The target is a thioesterase from Flavobacteriales.

Target sequence: MSFVYHANYVKYFEMGRISWLRNLGFSYKEMEEQGILLPVIELKINFRQSARFDDELTLLTKLIKKPSYTIEFKYEIFKKEEIITFGYTKLIFIKSSNNKPIRCPLNILEAINLEP

Starting nanobody, numbered sequentially along its chain: QVQLQESGGGLVQAGGSLRLSCAGSGRTFFIVIMAWFRQAPGKEREFVSSIILSDGQAVYRDSVKGRFTIARDNAANAVYLQMNSLKPEDTAVYYCAALDSLTLQEYWGQGTQVTVSS

Predicted complex (target, then binder):
């Protein structure tokens, strides 16, 4: 039986967050260039069904609540139309120079508030 | 920037036990998952077990479920694999792996040999 382990799902979740941020008009890479890092500090994965590496999967990524020092996402992964995995990440905004927590950048927070 | 060192391998009779350790050093605070893989001679490297460091959720290859237990020690930047009821087919080089959540880079140790005699 083929088996997709945790690391592959972490990569899928990151792709979802990159897309989510890009849809708000921001780039993960530009944020890092400005000295802001966003590491994952909590990860949860609930497997409903195994997935093979060749499976065609659809990922939905949703913001859970208004960011603060942290930002939290939930994820749903579908094989065709069937949910096979639920995911959760909590990330923390830190200043790359000293790894200290900072609040979500105001421009990102304002973009979330203007989302229709 | 992360180095992983496995230890605890050796020779053991079938039915016996071993405990593998993997210590991480370097820039480890972005590491979110650690895992064990193994490779027998002439075979592809295969997944054994993984653990999410934030909550301890573990996943196991079906053939080791109930016999192997992965555990974490976040203060020591380490994970362990308790291997019970060992079988000759568990003979392999065991590799520790870690995933950096910031870069998505995978880090690998050099491996530790486990040999199970019948």
């Amino acid at each position: 039986m083929s088996f997709v382990y945790h690391a592959n799902y972490v990569k899928y979740f990151e792709m979802g967050r990159i897309s989510w941020l890009r849809n708000l008009g921001f780039s993960y890479k530009e944020m890092e260039e400005q000295g802001i890092l966003l590491p994952v500090i909590e990860l949860k994965i609930n497997f409903r069904q195994s997935a093979r590496f060749d499976d065609e999967l659809t990922l939905l990524t949703k913001l859970i609540k208004k960011p603060s020092y942290t930002i939290e996402f939930k994820y749903e992964i579908f094989k065709k139309e069937e949910i096979i995995t639920f995911g959760y990440t909590k990330l923390i905004f830190i200043k790359s120079s000293n790894n200290k927590p900072i609040r979500c950048p105001l421009n990102i927070l304002e973009a979330i508030n203007l989302e229709p | 920037q992360v180095q992983l060192q496995e230890s605890g391998g050796g020779l053991v009779q079938a039915g016996g036990s071993l405990r593998l350790s993997c210590a991480g050093s370097g820039r480890t605070f972005f590491i979110v998952i650690m895992a064990w893989f193994r490779q027998a001679p002439g075979k592809e490297r295969e997944f054994v077990s993984s653990i999410i460091l934030s909550d301890g959720q573990a996943v196991y290859r079906d053939s080791v479920k109930g016999r192997f237990t992965i555990a974490r020690d976040n203060a020591a930047n380490a994970v362990y694999l308790q291997m019970n009821s060992l079988k000759p087919e568990d003979t392999a080089v065991y590799y520790c792996a870690a995933l950096d959540s910031l870069t998505l880079q995978e880090y690998w140790g050099q491996g530790t040999q486990v040999t199970v005699s019948s």

Every gain, loss or tie described here, like every structure, is a computational estimate rather than a measurement.

Q: Binder D55, in CDR2, only grazes target L43 and K44. Is D55H likely to harm binding?

A: No, it is predicted to be neutral, and the starting design remains the reference, the best design so far. H55 hydrogen-bonds to the backbone of target L43 and rests against K44, but these added contacts bring no clear benefit.

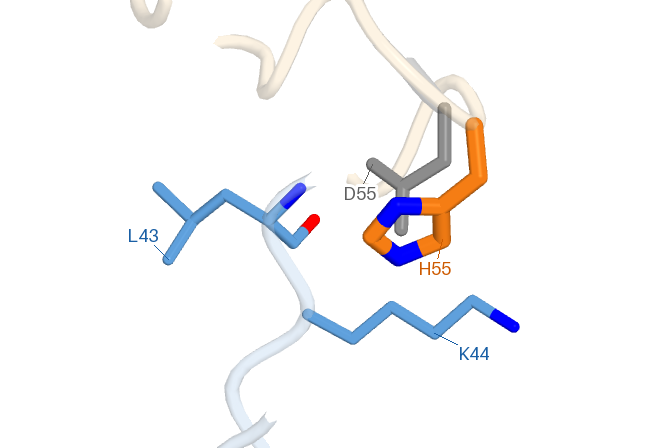
D55H beside target L43 and K44, with the old side chain gray, the new one orange and target residues blue. These views use one predicted model apiece and draw its polar contacts as dashes; some don't hold up in repeat predictions, and the text doesn't count them.

Q: Binder L99, in CDR3, lies against the target's helical residues A7 and V10. Which way does predicted affinity move with L99H?

A: Upward, and L99H is carried forward into the reference. H99 touches target V10 but no longer A7, and binder L104 leaves target K11. A more polar ring may suit this site, though the contacts do not explain the gain.

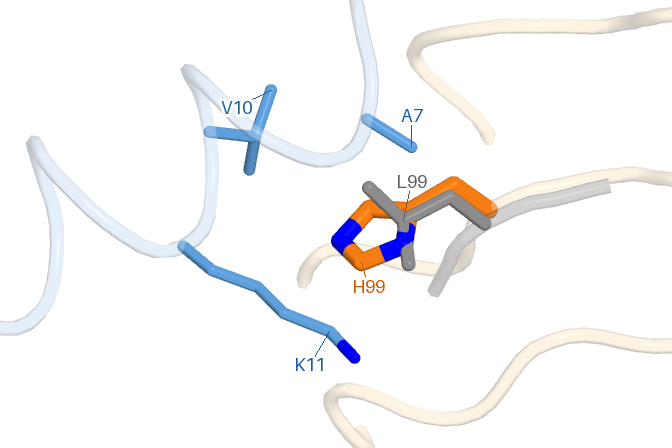
L99H with target A7, V10 and K11.

Q: Binder F30, in CDR1, sits against target loop residues P39 and I94, while binder D55 brushes target L43 and K44. Is F30Y+D55G harmful or helpful?

A: Harmful, by prediction. Y30 touches target L37 and P39, G55 has no lasting contact, and the binder shifts. Among other changes, binder Q57 loses its hydrogen bond to target H6, and binder L102 leaves target P39. Either the added hydroxyl or a more flexible CDR2 could be responsible.

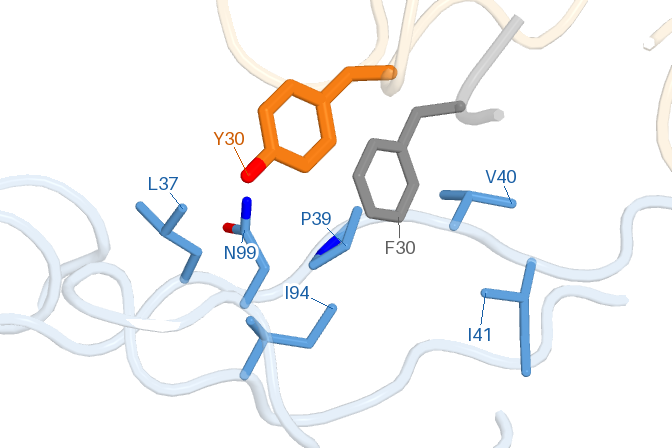
F30Y among target residues including L37, P39, I41 and I94.

Q: Binder S54, in CDR2, meets a target strand, touching E42 and hydrogen-bonding to the L43 backbone. Following S54R, how does the binder compare with the reference?

A: It is predicted to bind worse. R54 still touches target E42 but bonds to the backbone of I41 instead. Arginine is probably too long to reproduce serine's close-range bond.

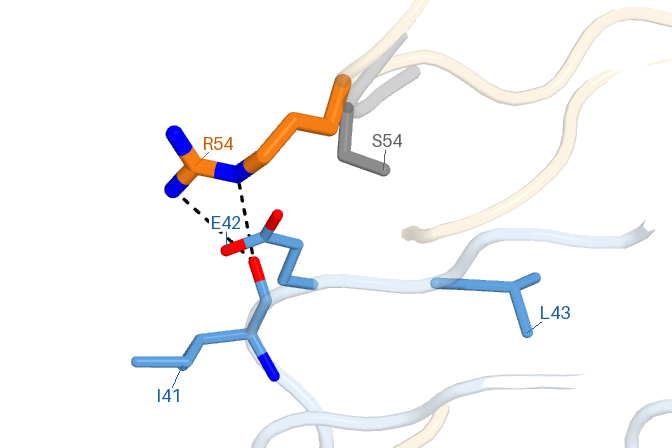
S54R with target I41, E42 and L43.

Q: Binder S54 bonds to the backbone of target L43, and binder S101, in CDR3, touches target V40 and bonds to its backbone. Could you say whether S54D+S101K is favourable?

A: It is predicted to be strongly unfavourable, and the binder cannot be placed reliably. Aspartate may be repelled by target E42, or lysine may be too large beside V40. This trial cannot separate the two.

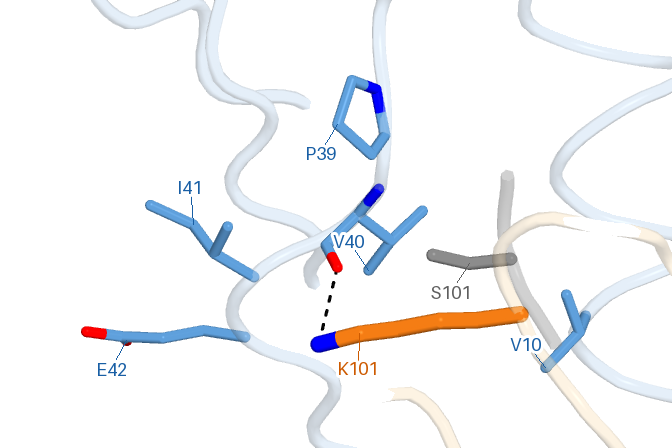
S101K with target V10 and P39 through E42.

Q: Binder Q57, in CDR2, hydrogen-bonds to target H6 and the backbone of I45. What is Q57G likely to do to binding?

A: Likely nothing, the prediction says, so the reference keeps Q57. G57 only skims target H6. Binder V59 gains contact with target F47, while packing against target I94, V10 and E14 is lost elsewhere. The glutamine's bonds appear dispensable here.

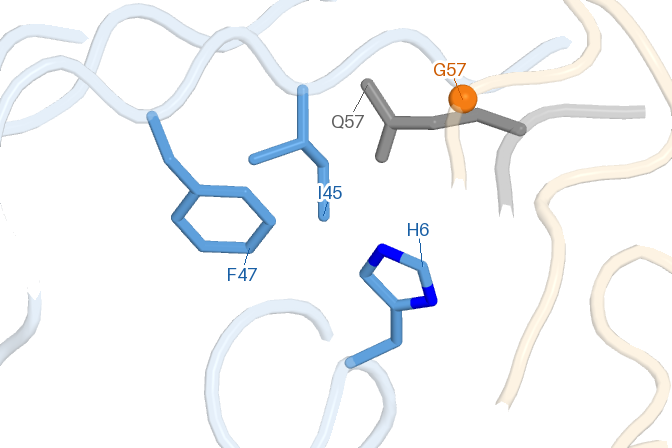
Q57G with target H6, I45 and F47.

Q: Binder S54 and S101 hydrogen-bond to the target backbone at L43 and V40, respectively. Is S54N+S101G likely to be harmful?

A: No, it is predicted to be beneficial, and both swaps join L99H in the reference. N54 keeps serine's contacts with target E42 and L43, G101 bonds backbone to backbone with target V40, and binder H99 leaves target V10. Glycine may let the two main chains meet more comfortably, but neither swap can be credited alone.

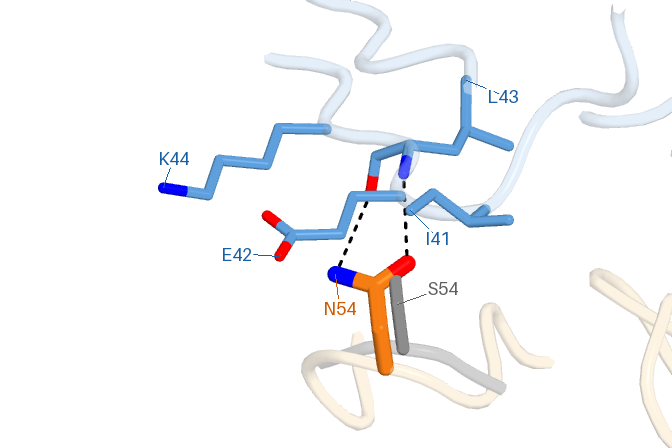
S54N with target I41 through K44.

Q: Binder S50, in CDR2, hydrogen-bonds to target H6, and binder D55 lightly touches target L43 and K44. Which way does computed affinity move with S50V+D55E?

A: Sharply downward, with no dependable model of the complex. Valine lacks the hydroxyl that bonds to target H6, making it a likelier cause than the conservative D55E, though this is an inference.

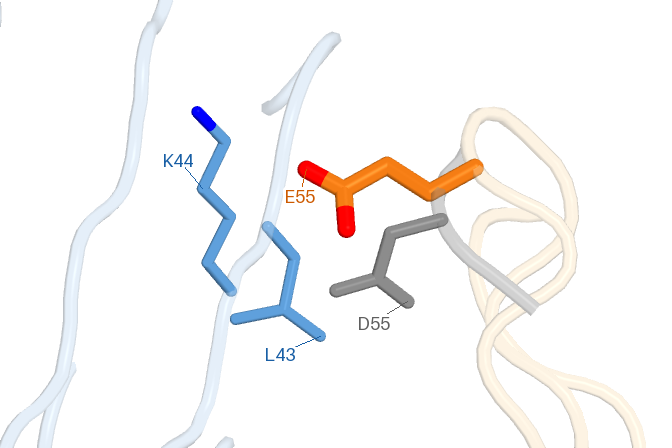
D55E with target L43 and K44.

Q: Binder S50 bonds to target H6, while binder N54 touches target E42 and bonds to the L43 backbone. Is S50L+N54M harmful or helpful?

A: Very harmful, according to the prediction, which leaves the binder's position uncertain. Both swaps replace a small polar side chain with a larger nonpolar one, so lost hydrogen bonds and crowding are both plausible.

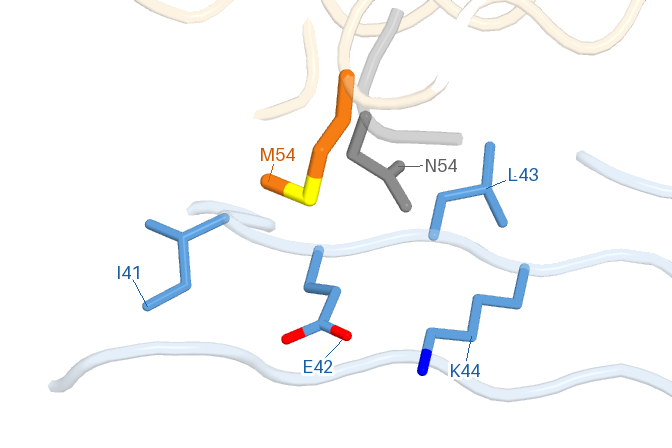
N54M with target I41 through K44.

Q: Binder I51, in CDR2, makes only glancing contact with target H6. Following I51Q, how does binding compare with the reference?

A: It is predicted to be comparable, and the swap is not kept. Q51 also scarcely reaches target H6, which probably explains why the change in polarity matters little.

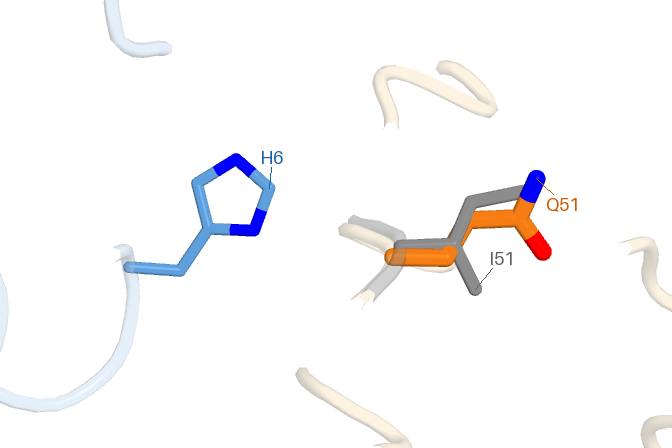
I51Q with target H6.

Q: Binder I52, in CDR2, nestles against target H6, L43 and I45, and binder N54 bonds to the target's L43 backbone. Would I52L+N54R be a favourable change?

A: No, predicted binding falls steeply. L52 touches target K44 in place of I45, and R54 again bonds to the backbone of target I41 instead of L43. Arginine already hurt on its own at this position, and leucine's different shape may add to the cost.

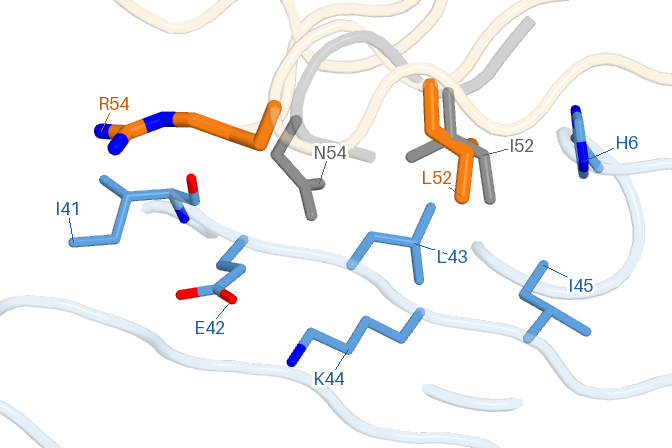
I52L+N54R with target H6 and I41 through I45.

Q: Binder R27, in CDR1, has no consistent target contact, while binder G101 pairs with the backbone of target V40. What is R27N+G101K likely to do to binding?

A: It is expected to diminish it greatly, and no trustworthy arrangement emerges. Both designs with lysine at binder position 101 have now fared badly, suggesting that its bulk or charge fits poorly, although each carried a second swap.

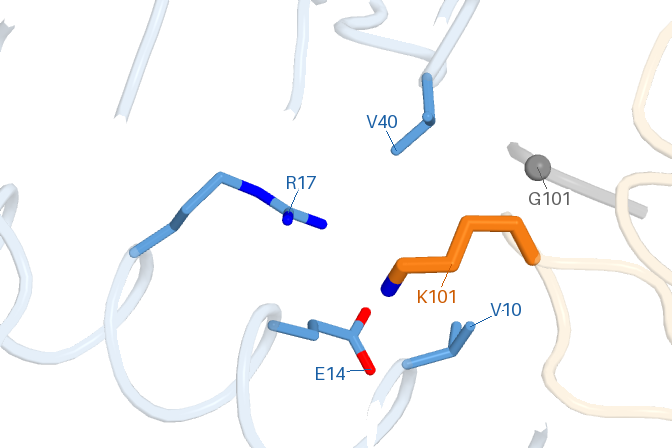
G101K with target V10, E14, R17 and V40.

Q: Binder D55 grazes target L43 and K44, and binder G101 shares a main-chain hydrogen bond with target V40. Is D55W+G101T likely to be harmful?

A: Yes, the predicted harm is large, and the contacts cannot be read with confidence. Branched threonine could obstruct the backbone pairing, or tryptophan could be too bulky at a position that tolerated histidine.

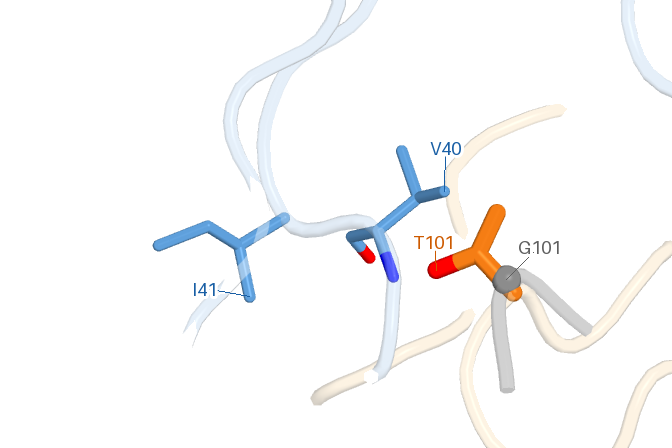
G101T, laid onto the earlier design's pose, with target V40 and I41.

Q: Binder I52 contacts target H6, L43 and I45, and binder G101 bonds to target V40. Which way does modelled affinity move with I52L+G101S?

A: Far downward. L52 keeps the same partners, and S101 touches target V40 and bonds to its backbone, while binder F30 leaves target I94. These modest changes do not explain so large a drop.

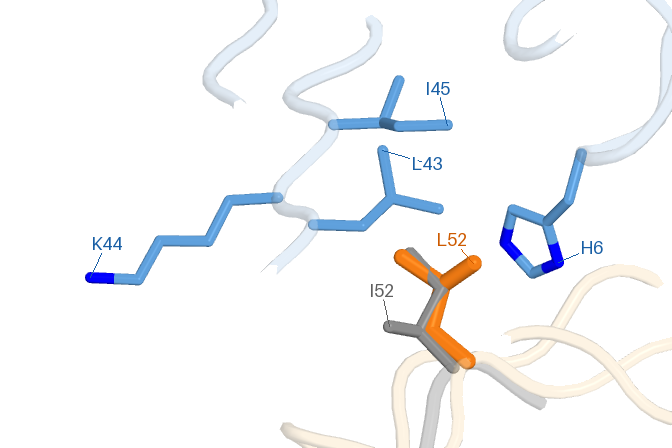
I52L with target H6, L43, K44 and I45.

Q: Binder I33, in CDR1, spans target H6 on a helix and L43 on a strand. Is I33S harmful or helpful?

A: Very harmful, by prediction. S33 makes no stable contact with the target. Binder V32 now reaches target L43, among other rearrangements, but binder F30 leaves target I94 and binder F47 leaves target F3. Serine probably leaves a gap where isoleucine supplied nonpolar bulk.

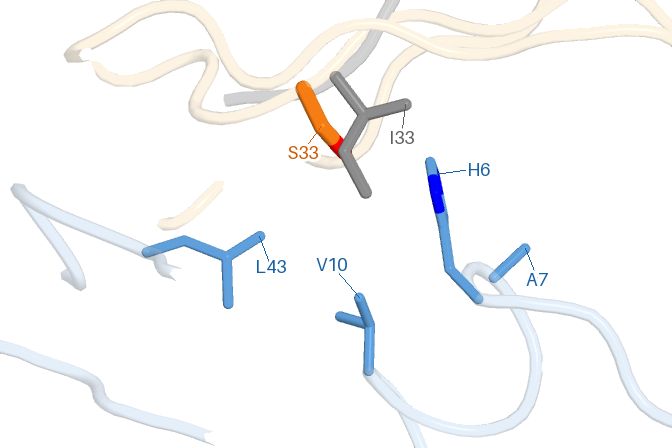
I33S with target H6, A7, V10 and L43.

Q: Binder I52 rests against target H6, L43 and I45. Following I52L alone, how does the binder compare with the reference?

A: It is predicted to bind worse. L52 loses target I45, and binder N54 loses its packing against target E42. Leucine and isoleucine are the same size, so branching seems to matter. The drop is smaller than with I52L+G101S or I52L+N54R, suggesting that each second swap had its own cost and that glycine is preferable to serine at 101.

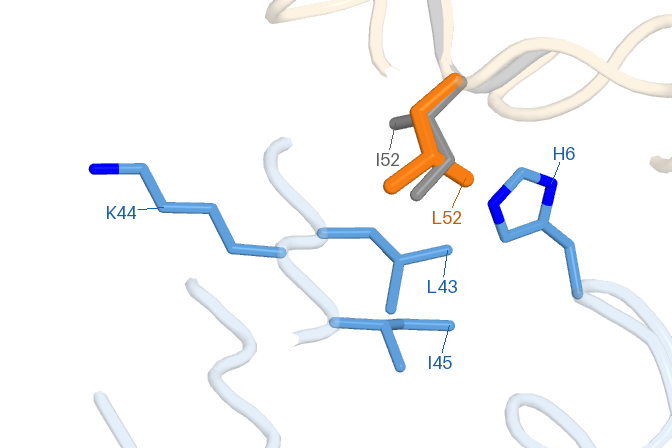
I52L beside target H6 and L43 through I45.

Q: Binder I52 covers target H6, L43 and I45, while binder Q57 bonds to target H6 and the I45 backbone and touches target F47. Could you say whether I52K+Q57K is favourable?

A: It is computed to be highly unfavourable, with no reliable placement of the binder. Burying a charge against target L43 and I45 is a plausible cause, though the lysine at 57 may contribute.

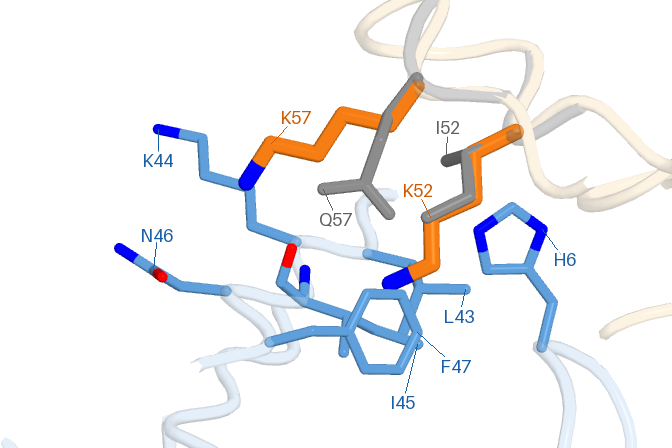
I52K+Q57K, laid onto the earlier design's pose, with target H6 and L43 through F47.

Q: Binder I52 and Q57 both engage target H6 and I45, the first through packing and the second through hydrogen bonds. What is I52L+Q57E likely to do to binding?

A: It is predicted to diminish it greatly, more than I52L alone. L52 keeps its partners and adds target K44, but E57 loses both hydrogen bonds. Since glycine was tolerated at 57 in an earlier reference, the extra cost may come from a poorly accommodated negative charge more than from the missing bonds.

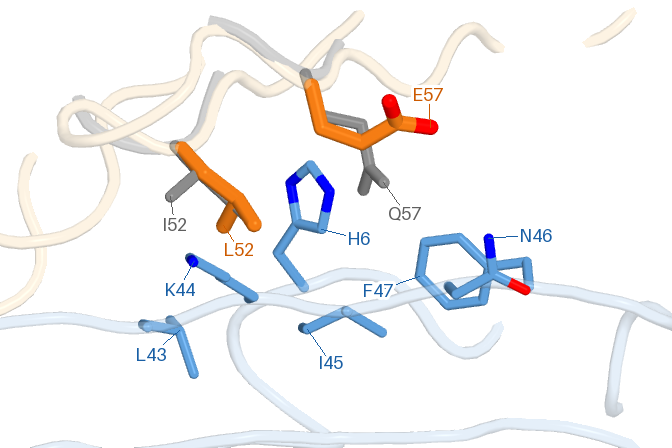
I52L+Q57E with target H6 and L43 through F47.

Q: Binder N54 contacts target E42 and the L43 backbone, and binder Q57 reaches target H6, I45 and F47. Is N54W+Q57N likely to be harmful?

A: Yes, predicted binding weakens. W54 lies against target E42 and K44 without the backbone bond, and the shorter N57 retains only the bond to target H6. Both swaps give up a hydrogen bond to the target strand, which may account for the loss.

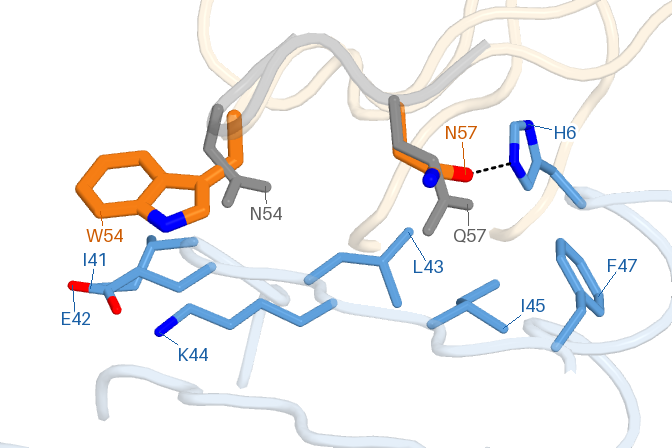
N54W+Q57N with target H6, I41 through I45, and F47.

The best design overall is S54N+L99H+S101G. It is predicted to bind far better than the starting nanobody, with moderate confidence in its modelled interface.

Final sequence: QVQLQESGGGLVQAGGSLRLSCAGSGRTFFIVIMAWFRQAPGKEREFVSSIILNDGQAVYRDSVKGRFTIARDNAANAVYLQMNSLKPEDTAVYYCAAHDGLTLQEYWGQGTQVTVSS

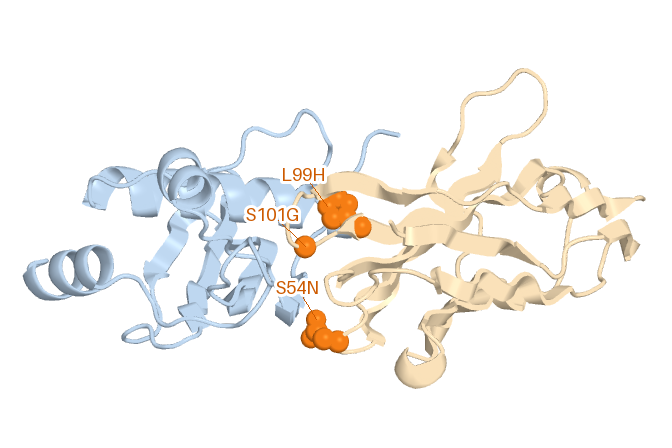
The whole final complex, with the target pale blue, the binder pale orange and the side chains that differ from the start as orange spheres.

The predictions favour a binder that covers target H6, L43 and I45 with closely fitting nonpolar side chains and hydrogen-bonds to the target backbone at V40 and L43. Isoleucines at binder positions 33 and 52 supply that packing. Binder F30 and L102 add nonpolar contact around target P39, and the binder's framework residues F37 and F47 meet target Y5.

Around this core, the favoured binder has a compact polar residue such as asparagine at 54, glycine at 101 and probably serine at 50 to bond with target H6, though much of this evidence comes from paired swaps. Histidine is preferred to leucine at 99, ending up against target A7, for reasons the contacts leave unclear. Binder positions 51, 55 and 57 each tolerate the one swap tried there alone.

The predictions argue against serine at binder position 33, even the mild change to leucine at 52, and arginine at 54. More tentatively, they discourage other bulky residues at 54, nonpolar ones at 50, any side chain at 101, and charge at 52 or 57.